# Redesigning a minibinder against a fission yeast ketol-acid reductoisomerase

The starting design is an 89-residue minibinder that lays its first helix across a largely helical surface of the target, with a loop and a second helix alongside. The target is the C-terminal knotted domain of the probable mitochondrial ketol-acid reductoisomerase (KARI) of Schizosaccharomyces pombe.

Target sequence: TFKKEVISDLVGERGCLMGGINGLFLAQYQVLRERGHSPAEAFNETVEEATQSLYPLIGKYGLDYMFAACSTTARRGAIDWTPRFLEANKKVLNELYDNVENGNEAKRSLEYNSAPNYRELYDKELEEIRNLEIWKAGEVVRSLRPEH

Starting design: DDDDEDEEDSEEQLKKYYDDFELLLMLLADDDDGDDDDFDSDEMIKIIRQFLIQIKKDMEGVPNEEIREEFIVVYDIYVRLLDELERVQ

Computed backbone of the complex, before any changes:
């Protein structure tokens, strides 16, 4: 139905399509940096490897194929840690779903999107994102990619 | 070349207005007569009036007449929604 489609879209974009993935990338990047990894290494081991190498395999061939393409050590660790990430993410996603379902998320979006200074607020948010260390490291890493 | 950049900016703006209209429709479908204080008709009317101001301002900045007509279409759907909400009040 229309309602279910809008709810699933709002949950999806805030969750695994955009918000949740960005939150995971940021969290892992920050932990690696705090533990002494360089910005380039932290970016490579999060955003770069995931988006350029592993996630396309999931979409094309499925998760089991991507796991099989990785080392046995990597596969073991990923399987062992999946339940912890599942539990943590379900807590956040249930809270998210409740706020989408009760209309709070839509109201918040509409209040922001209808503001007289919307464009200024939007531009400021994008500037803040662009200036995060992770995405500055990403500019350098992307500039070094081979071209065909 | 410059026309392509203006066209892409306008498409993004139009997409925003259609996406926001969808949210308005969802809230209206969920609004229960007896209950609420979550998002009342007066607040929705104010939000729609703010969107109309935004759309009109964006439309005035568009040099391409065919693209400007697309903004007129989106303006009209927001006006129709506003008229319906004000008539029910």
């Amino acid at each position: 139905t229309f309602k279910k489609e809008v709810i699933s879209d709002l949950v999806g974009e805030r969750g695994c399509l955009m918000g949740g993935i960005n939150g995971l990338f940021l969290a892992q990047y920050q932990v690696l940096r705090e533990r002494g990894h360089s910005p380039a290494e932290a970016f490579n081991e999060t955003v770069e490897e995931a988006t350029q190498s592993l996630y396309p395999l999931i979409g094309k061939y499925g998760l089991d194929y991507m796991f099989a393409a990785c080392s046995t050590t990597a596969r073991r660790g990923a399987i062992d840690w999946t339940p912890r990430f599942l539990e943590a993410n379900k807590k956040v996603l249930n809270e998210l779903y409740d706020n989408v379902e009760n209309g709070n998320e839509a109201k918040r979006s509409l209040e922001y999107n209808s503001a007289p200074n919307y464009r200024e607020l939007y531009d400021k948010e994008l500037e803040e994102i662009r200036n995060l260390e992770i995405w500055k490291a990403g500019e350098v890493v992307r500039s070094l990619r081979p071209e065909h | 070349d410059d026309d392509d950049e203006d066209e892409e900016d306008s498409e993004e703006q139009l997409k925003k207005y259609y996406d926001d209209f969808e949210l308005l429709l969802m809230l209206l479908a969920d609004d229960d007569d007896g209950d609420d204080d979550d998002f009342d008709s007066d607040e929705m009317i104010k939000i729609i009036r703010q969107f109309l101001i935004q759309i009109k301002k964006d439309m005035e900045g568009v040099p391409n007449e065919e693209i400007r007509e697309e903004f007129i279409v989106v303006y009209d759907i927001y006006v129709r929604l506003l008229d319906e909400l004000e008539r029910v009040q």

Every structure and binding outcome here is a prediction from a modelled interface, not a measurement.

The binder's first helix runs from K16, near the target's N113 and Y118, to D30, at the target's K3. Its loop passes the target's K107, and its second helix meets the target's L110, N113 and S114. Each round makes substitutions in the parent sequence, the best design so far, and is judged against it.

## Round 1

In which direction do L23M and L24Y move predicted binding? Sharply downward.

In the parent sequence, both leucines sit on the first helix and rest against the target's L110, with L23 also reaching L10 and A106. The variant cannot be placed reliably on the target. A longer methionine or a bulky tyrosine may spoil this greasy fit, but their effects cannot be separated.

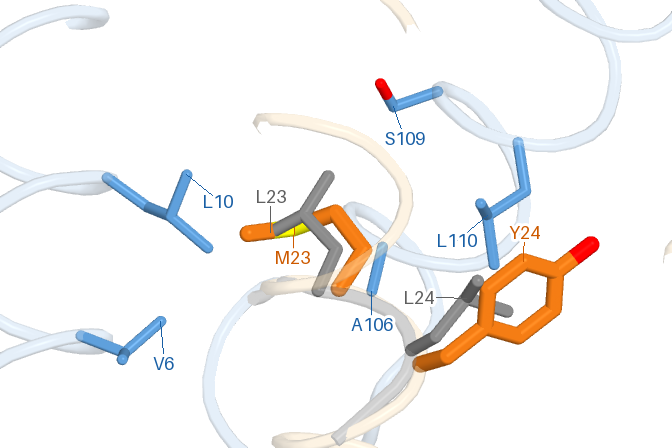
L23M and L24Y near the target's L10, A106 and L110, with old side chains gray, new ones orange and target residues blue. Here and below, any dashes link polar atoms that lie close in one sampled model; the discussion ignores those that don't recur across predictions.

## Round 2

Would L24F, L27Y, F39E and Q54S help or hurt the interaction? Hurt, the prediction says.

F24 keeps the contact with the target's L110, but Y27 gives up A106. In the loop, E39 lets go of the target's K107. On the second helix, serine seems too short to make Q54's hydrogen bonds to the target backbone at N113, S114 and A115. Any of these losses could contribute.

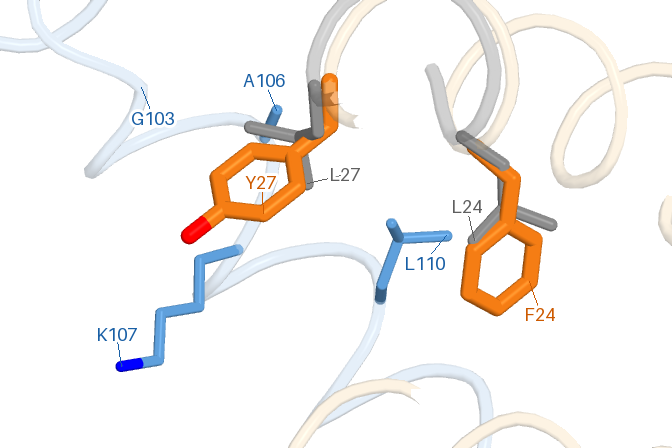
L27Y and L24F beside the target's G103, A106, K107 and L110.

## Round 3

With K16F, does the binder become less sticky toward the target? Yes, it is predicted to be less sticky.

K16 hydrogen-bonds to the backbone of the target's N113 and lies against Y118. Phenylalanine cannot donate that bond and finds no lasting contact of its own. This end of the first helix appears to need a long side chain with a polar tip.

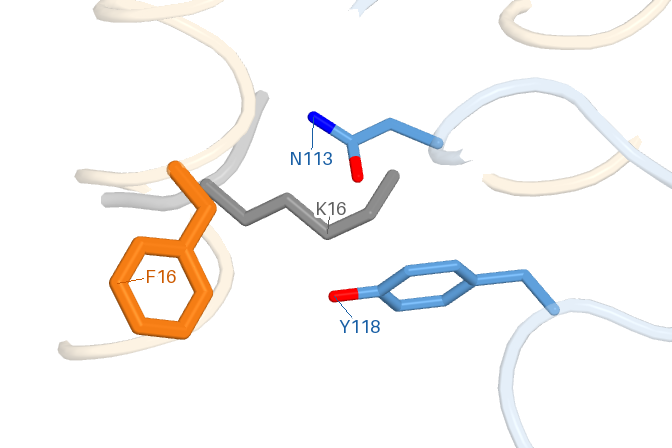
K16F with the target's N113 and Y118.

## Round 4

Does F51Q retain, exceed or fall short of the parent sequence's predicted binding? It falls short.

From the second helix, the F51 ring covers the target's L110, N113 and S114. Glutamine reaches only S114, and the binder's Q54 also stops leaning on that serine. Removing nonpolar cover from L110 is a likely cause.

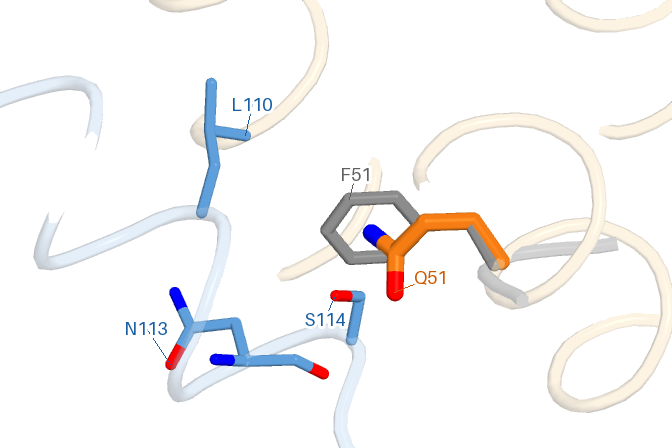
F51Q with the target's L110, N113 and S114.

## Round 5

Would you expect D20Y, L23E, Q50R and Q54R to destabilise the complex? Yes, the modelled complex is greatly destabilised.

E23 gains a hydrogen bond to the target's S109, but puts a negative charge against nonpolar L10 and L110, near the target's own E13, which is probably costly. Y20 loses its hydrogen bond to the target's N113, both arginines lose theirs to S114, and the binder's K16 disengages. The blame may be shared.

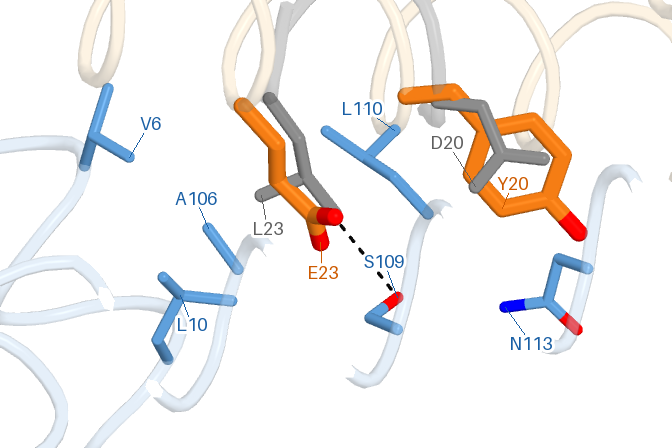
L23E and D20Y among the target's L10, S109, L110 and N113.

## Round 6

Which way does predicted binding go with D20H, E22L, L23F and Q54L? It deteriorates severely.

No dependable bound arrangement emerges, so the new contacts are unknown. Leucine cannot reproduce Q54's side-chain hydrogen bonds, and the rings at binder positions 20 and 23 may crowd the target's L110.

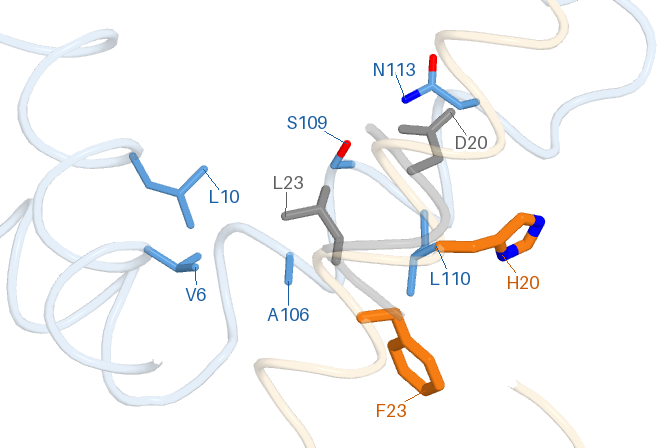
L23F and D20H near the target's L10, A106, L110 and N113.

## Round 7

Would D30N help or hurt? Neither, really, according to the prediction.

Near the end of the first helix, a salt bridge to the target's K3 becomes a hydrogen bond, and the binder's D38 loses its backbone bond to the target's K107. The charge at position 30 seems dispensable. The parent sequence stays.

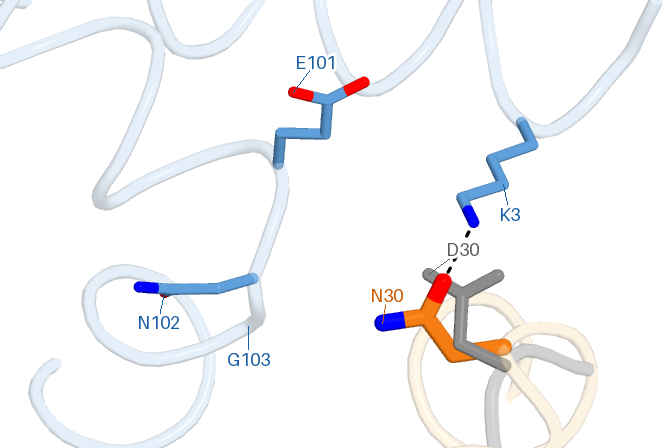
D30N near the target's K3, E101, N102 and G103.

## Round 8

Do L27M and D38P make the binder less sticky? No, it is predicted to be about equally sticky.

L27 touches the target's G103, A106 and K107, while M27 touches only A106. In the loop, P38 picks up G103 and preserves the backbone bond to K107, perhaps compensating. Neither substitution is kept.

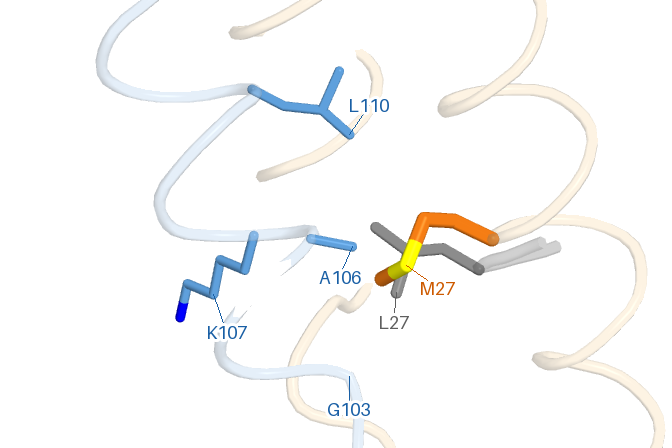
L27M beside the target's G103, A106, K107 and L110.

## Round 9

Does F39D match, beat or trail the parent sequence? It roughly matches it in predicted binding.

The loop's F39 lies against the target's K107. Aspartate forms no stable contact there despite its complementary charge, and the binder's D38 loses its backbone bond. These loop contacts apparently contribute little, and the parent sequence stands.

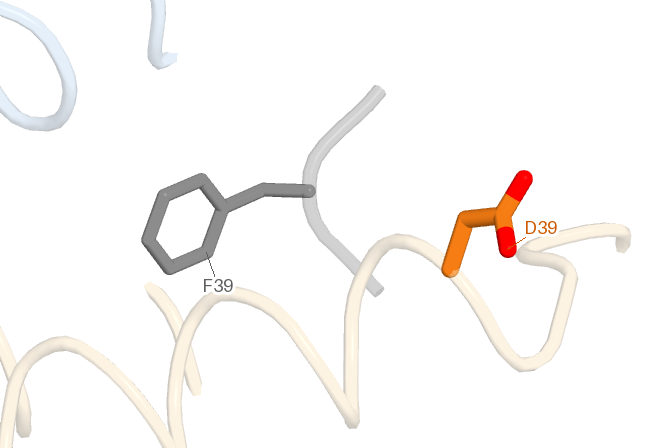
F39D, with the old binder laid onto the new pose and no target residue close enough to draw.

## Round 10

Are L24R, L25V, F51L and Q54L likely to destabilise the complex? Yes, the predicted loss is large.

The variant has no trustworthy placement. It brings a charge to a position facing the target's L110, shrinks the side chain facing F2, and removes both the F51 ring and the Q54 amide. Round 4 suggests that losing the ring matters, but no single cause is isolated.

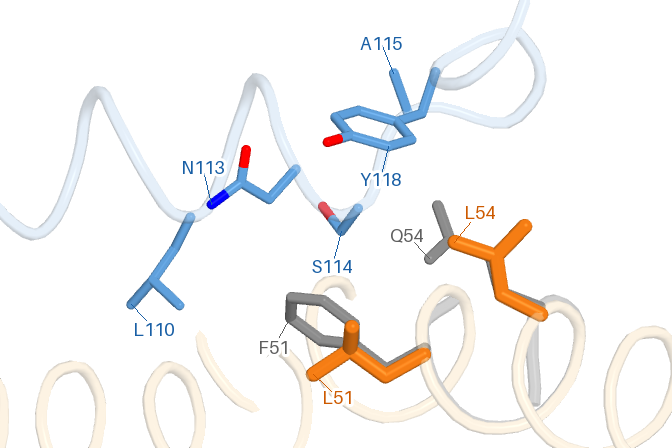
Q54L and F51L, laid onto the earlier design's pose, near the target's L110, N113, S114 and A115.

## Round 11

In which direction do L24P and L25S shift predicted binding? Steeply downward.

The two leucines contact the target's L110 and F2, respectively, and without them no convincing complex is found. Serine offers little nonpolar surface, while proline lacks the backbone NH a helix needs and may distort the binder's main contact helix.

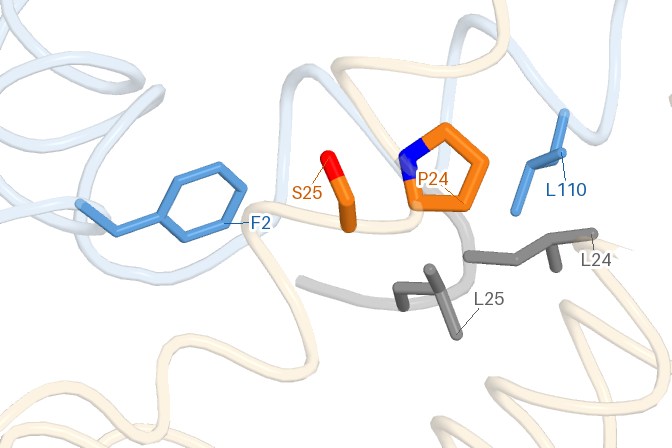
L25S and L24P with the target's F2 and L110.

## Round 12

Would K16R and M26F help or hurt? They are predicted to help, and the variant becomes the parent sequence.

M26 touches only the target's V6, whereas F26 spreads across F2, K3, V6, I7 and A106. R16 preserves the hydrogen bond to the target's N113 backbone and the contact with Y118. A ring filling a mostly nonpolar patch is the likelier source of the gain, though neither substitution is tested alone.

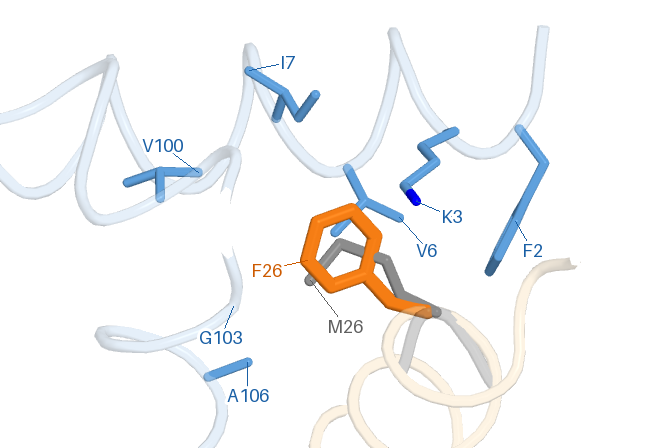
M26F among the target's F2, K3, V6, I7 and A106.

## Round 13

Does D30L leave the binder less sticky? No, it is predicted to be stickier, and L30 is carried forward.

In the current parent sequence, D30 has no persistent target contact, and leucine only grazes the target's K3 and E101 to G103. The larger differences lie nearby: the binder's D33 and D35 form salt bridges with the target's K3, and D36 with K107, while F39 moves off K107. The benefit may be indirect, with leucine helping the helix end and loop settle differently.

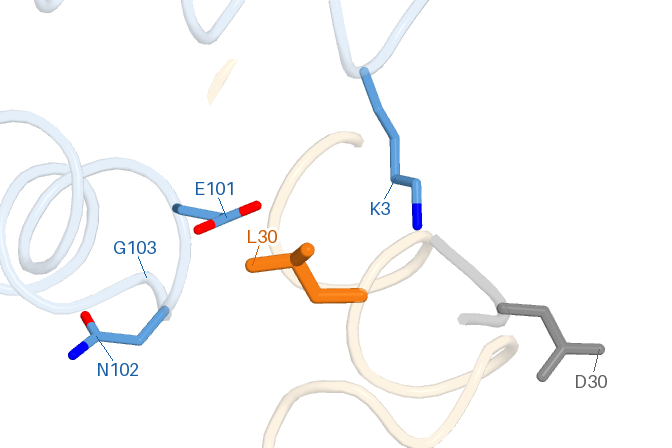
D30L, with the old binder laid onto the new pose, near the target's K3, E101, N102 and G103.

## Round 14

With E22R, D35E, D36T and D38A, does the variant retain, exceed or fall short of the parent sequence's predicted binding? It exceeds it, and all these substitutions are carried forward.

R22 still lies on the target's F2 and V6 and adds a salt bridge to the target's D9, whose charge the glutamate shared. In the loop, E35 keeps the bridge to the target's K3, T36 trades a bridge to K107 for a hydrogen bond to the N102 backbone, and A38 nestles against G103 and K107, bonding to K107 through its backbone. The binder's E43 now pairs with K107. The charge reversal is a plausible contributor, but the credit belongs to the set.

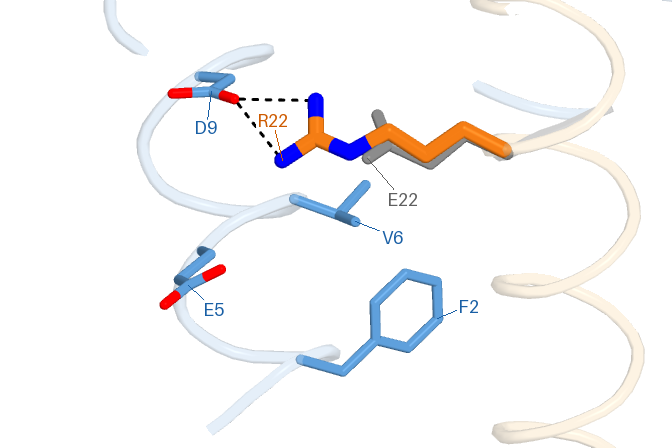
E22R with the target's F2, E5, V6 and D9.

## Round 15

Would you expect L24K, L27V, E35A and Q54D to destabilise the complex? Yes, it is predicted to be far less stable.

The binder has no reliable position on the target. Lysine brings a charge toward the target's L110, valine shortens the reach toward A106, and alanine cannot pair with K3. Aspartate, unlike glutamine, cannot donate hydrogen bonds to the target backbone. Several supports probably fail together.

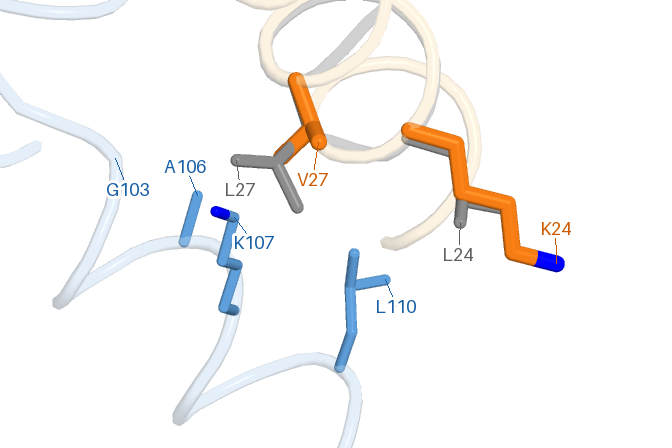
L27V and L24K near the target's G103, A106, K107 and L110.

## Round 16

Where do L23F, D33E, E35D and D58L take predicted binding? Downward.

F23 keeps the leucine's contacts and adds the target's S109, but the binder's R22 comes off F2 and V6, hinting that the ring displaces the helix. E33 maintains a bridge to the target's K3, while the shorter D35 loses its own. Binder position 58 only brushes the target's R119 either way. Crowding, the lost bridge or both could be responsible.

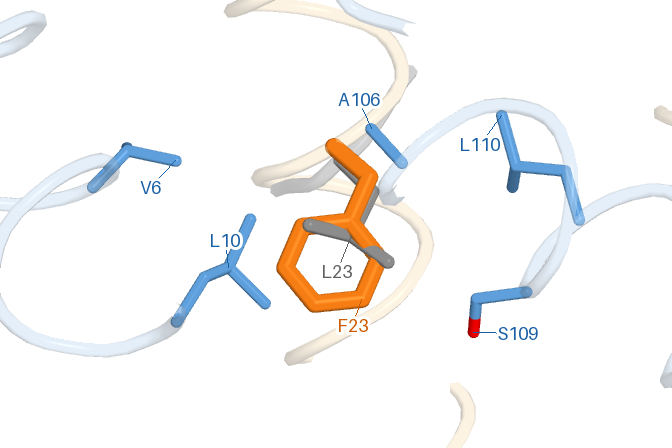
L23F among the target's V6, L10, A106, S109 and L110.

## Round 17

Would L25K and Q54N help or hurt? Neither, really: predicted binding is about level, and the parent sequence stays.

K25 still lies against the target's F2, presumably using the hydrocarbon part of its side chain. N54 keeps a hydrogen bond to the target's S114 backbone but loses those to N113 and A115. A shorter amide seems adequate, at least in this pairing.

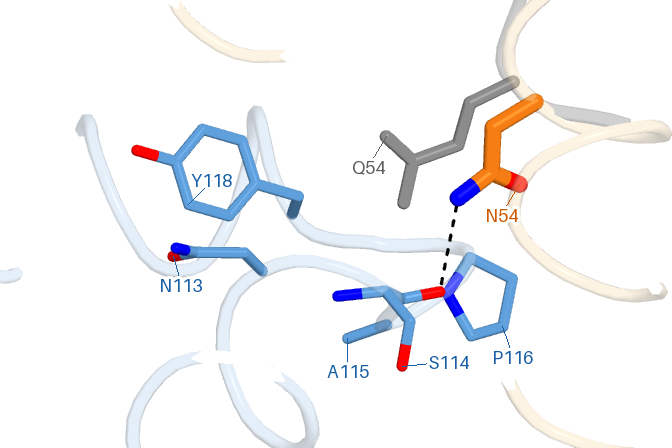
Q54N beside the target's N113, S114, A115 and P116.

## Round 18

Does D20N make the binder less sticky? No, it is predicted to be about as sticky, and it is not adopted.

Like aspartate, asparagine touches the target's L110 and hydrogen-bonds to N113. Size and hydrogen bonding appear to matter more than charge at this spot on the first helix.

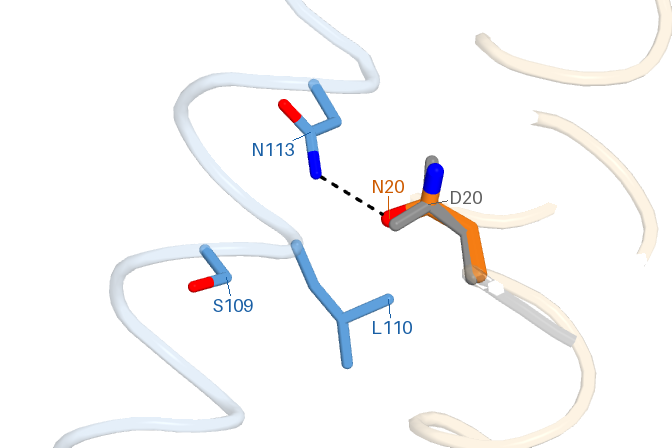
D20N with the target's S109, L110 and N113.

## What this target wants from a binder

The best design is the one from round 14, carrying K16R, E22R, M26F, D30L, D35E, D36T and D38A. Its modelled interface is confident, and its predicted binding is far better than the start's.

Final design: DDDDEDEEDSEEQLKRYYDDFRLLLFLLALDDDGETDAFDSDEMIKIIRQFLIQIKKDMEGVPNEEIREEFIVVYDIYVRLLDELERVQ

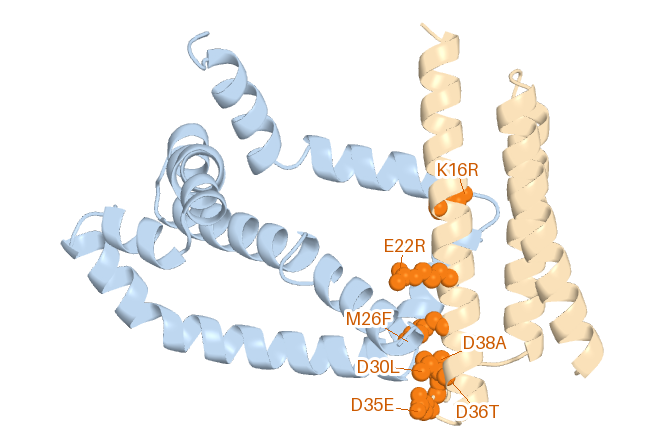
The final complex, with the target pale blue, the binder pale orange and side chains that differ from the start as orange spheres.

The predictions favor a nonpolar centre. Binder leucines at 23, 24 and 27 cover the target's L10, A106 and L110, with phenylalanine at 51 over L110 and at 26 on the patch around F2, V6 and I7. Every variant altering L23 or L24 fares worse, although always with more than one substitution.

Around that centre, they favor polar side chains matched to their partners: lysine or arginine at binder position 16 for the target's N113 backbone, aspartate or asparagine at 20 for N113, and an amide at 54 for the backbone around S114. The best design also sets R22 against the target's D9, D33 and E35 against K3, and E43 against K107. Leucine is preferred over aspartate at binder position 30, while 25 and 39 appear more forgiving.

The predictions argue against charges or bulkier side chains at binder positions 23 and 24, proline within the first helix, a nonpolar ring at 16, and giving up the ring at 51.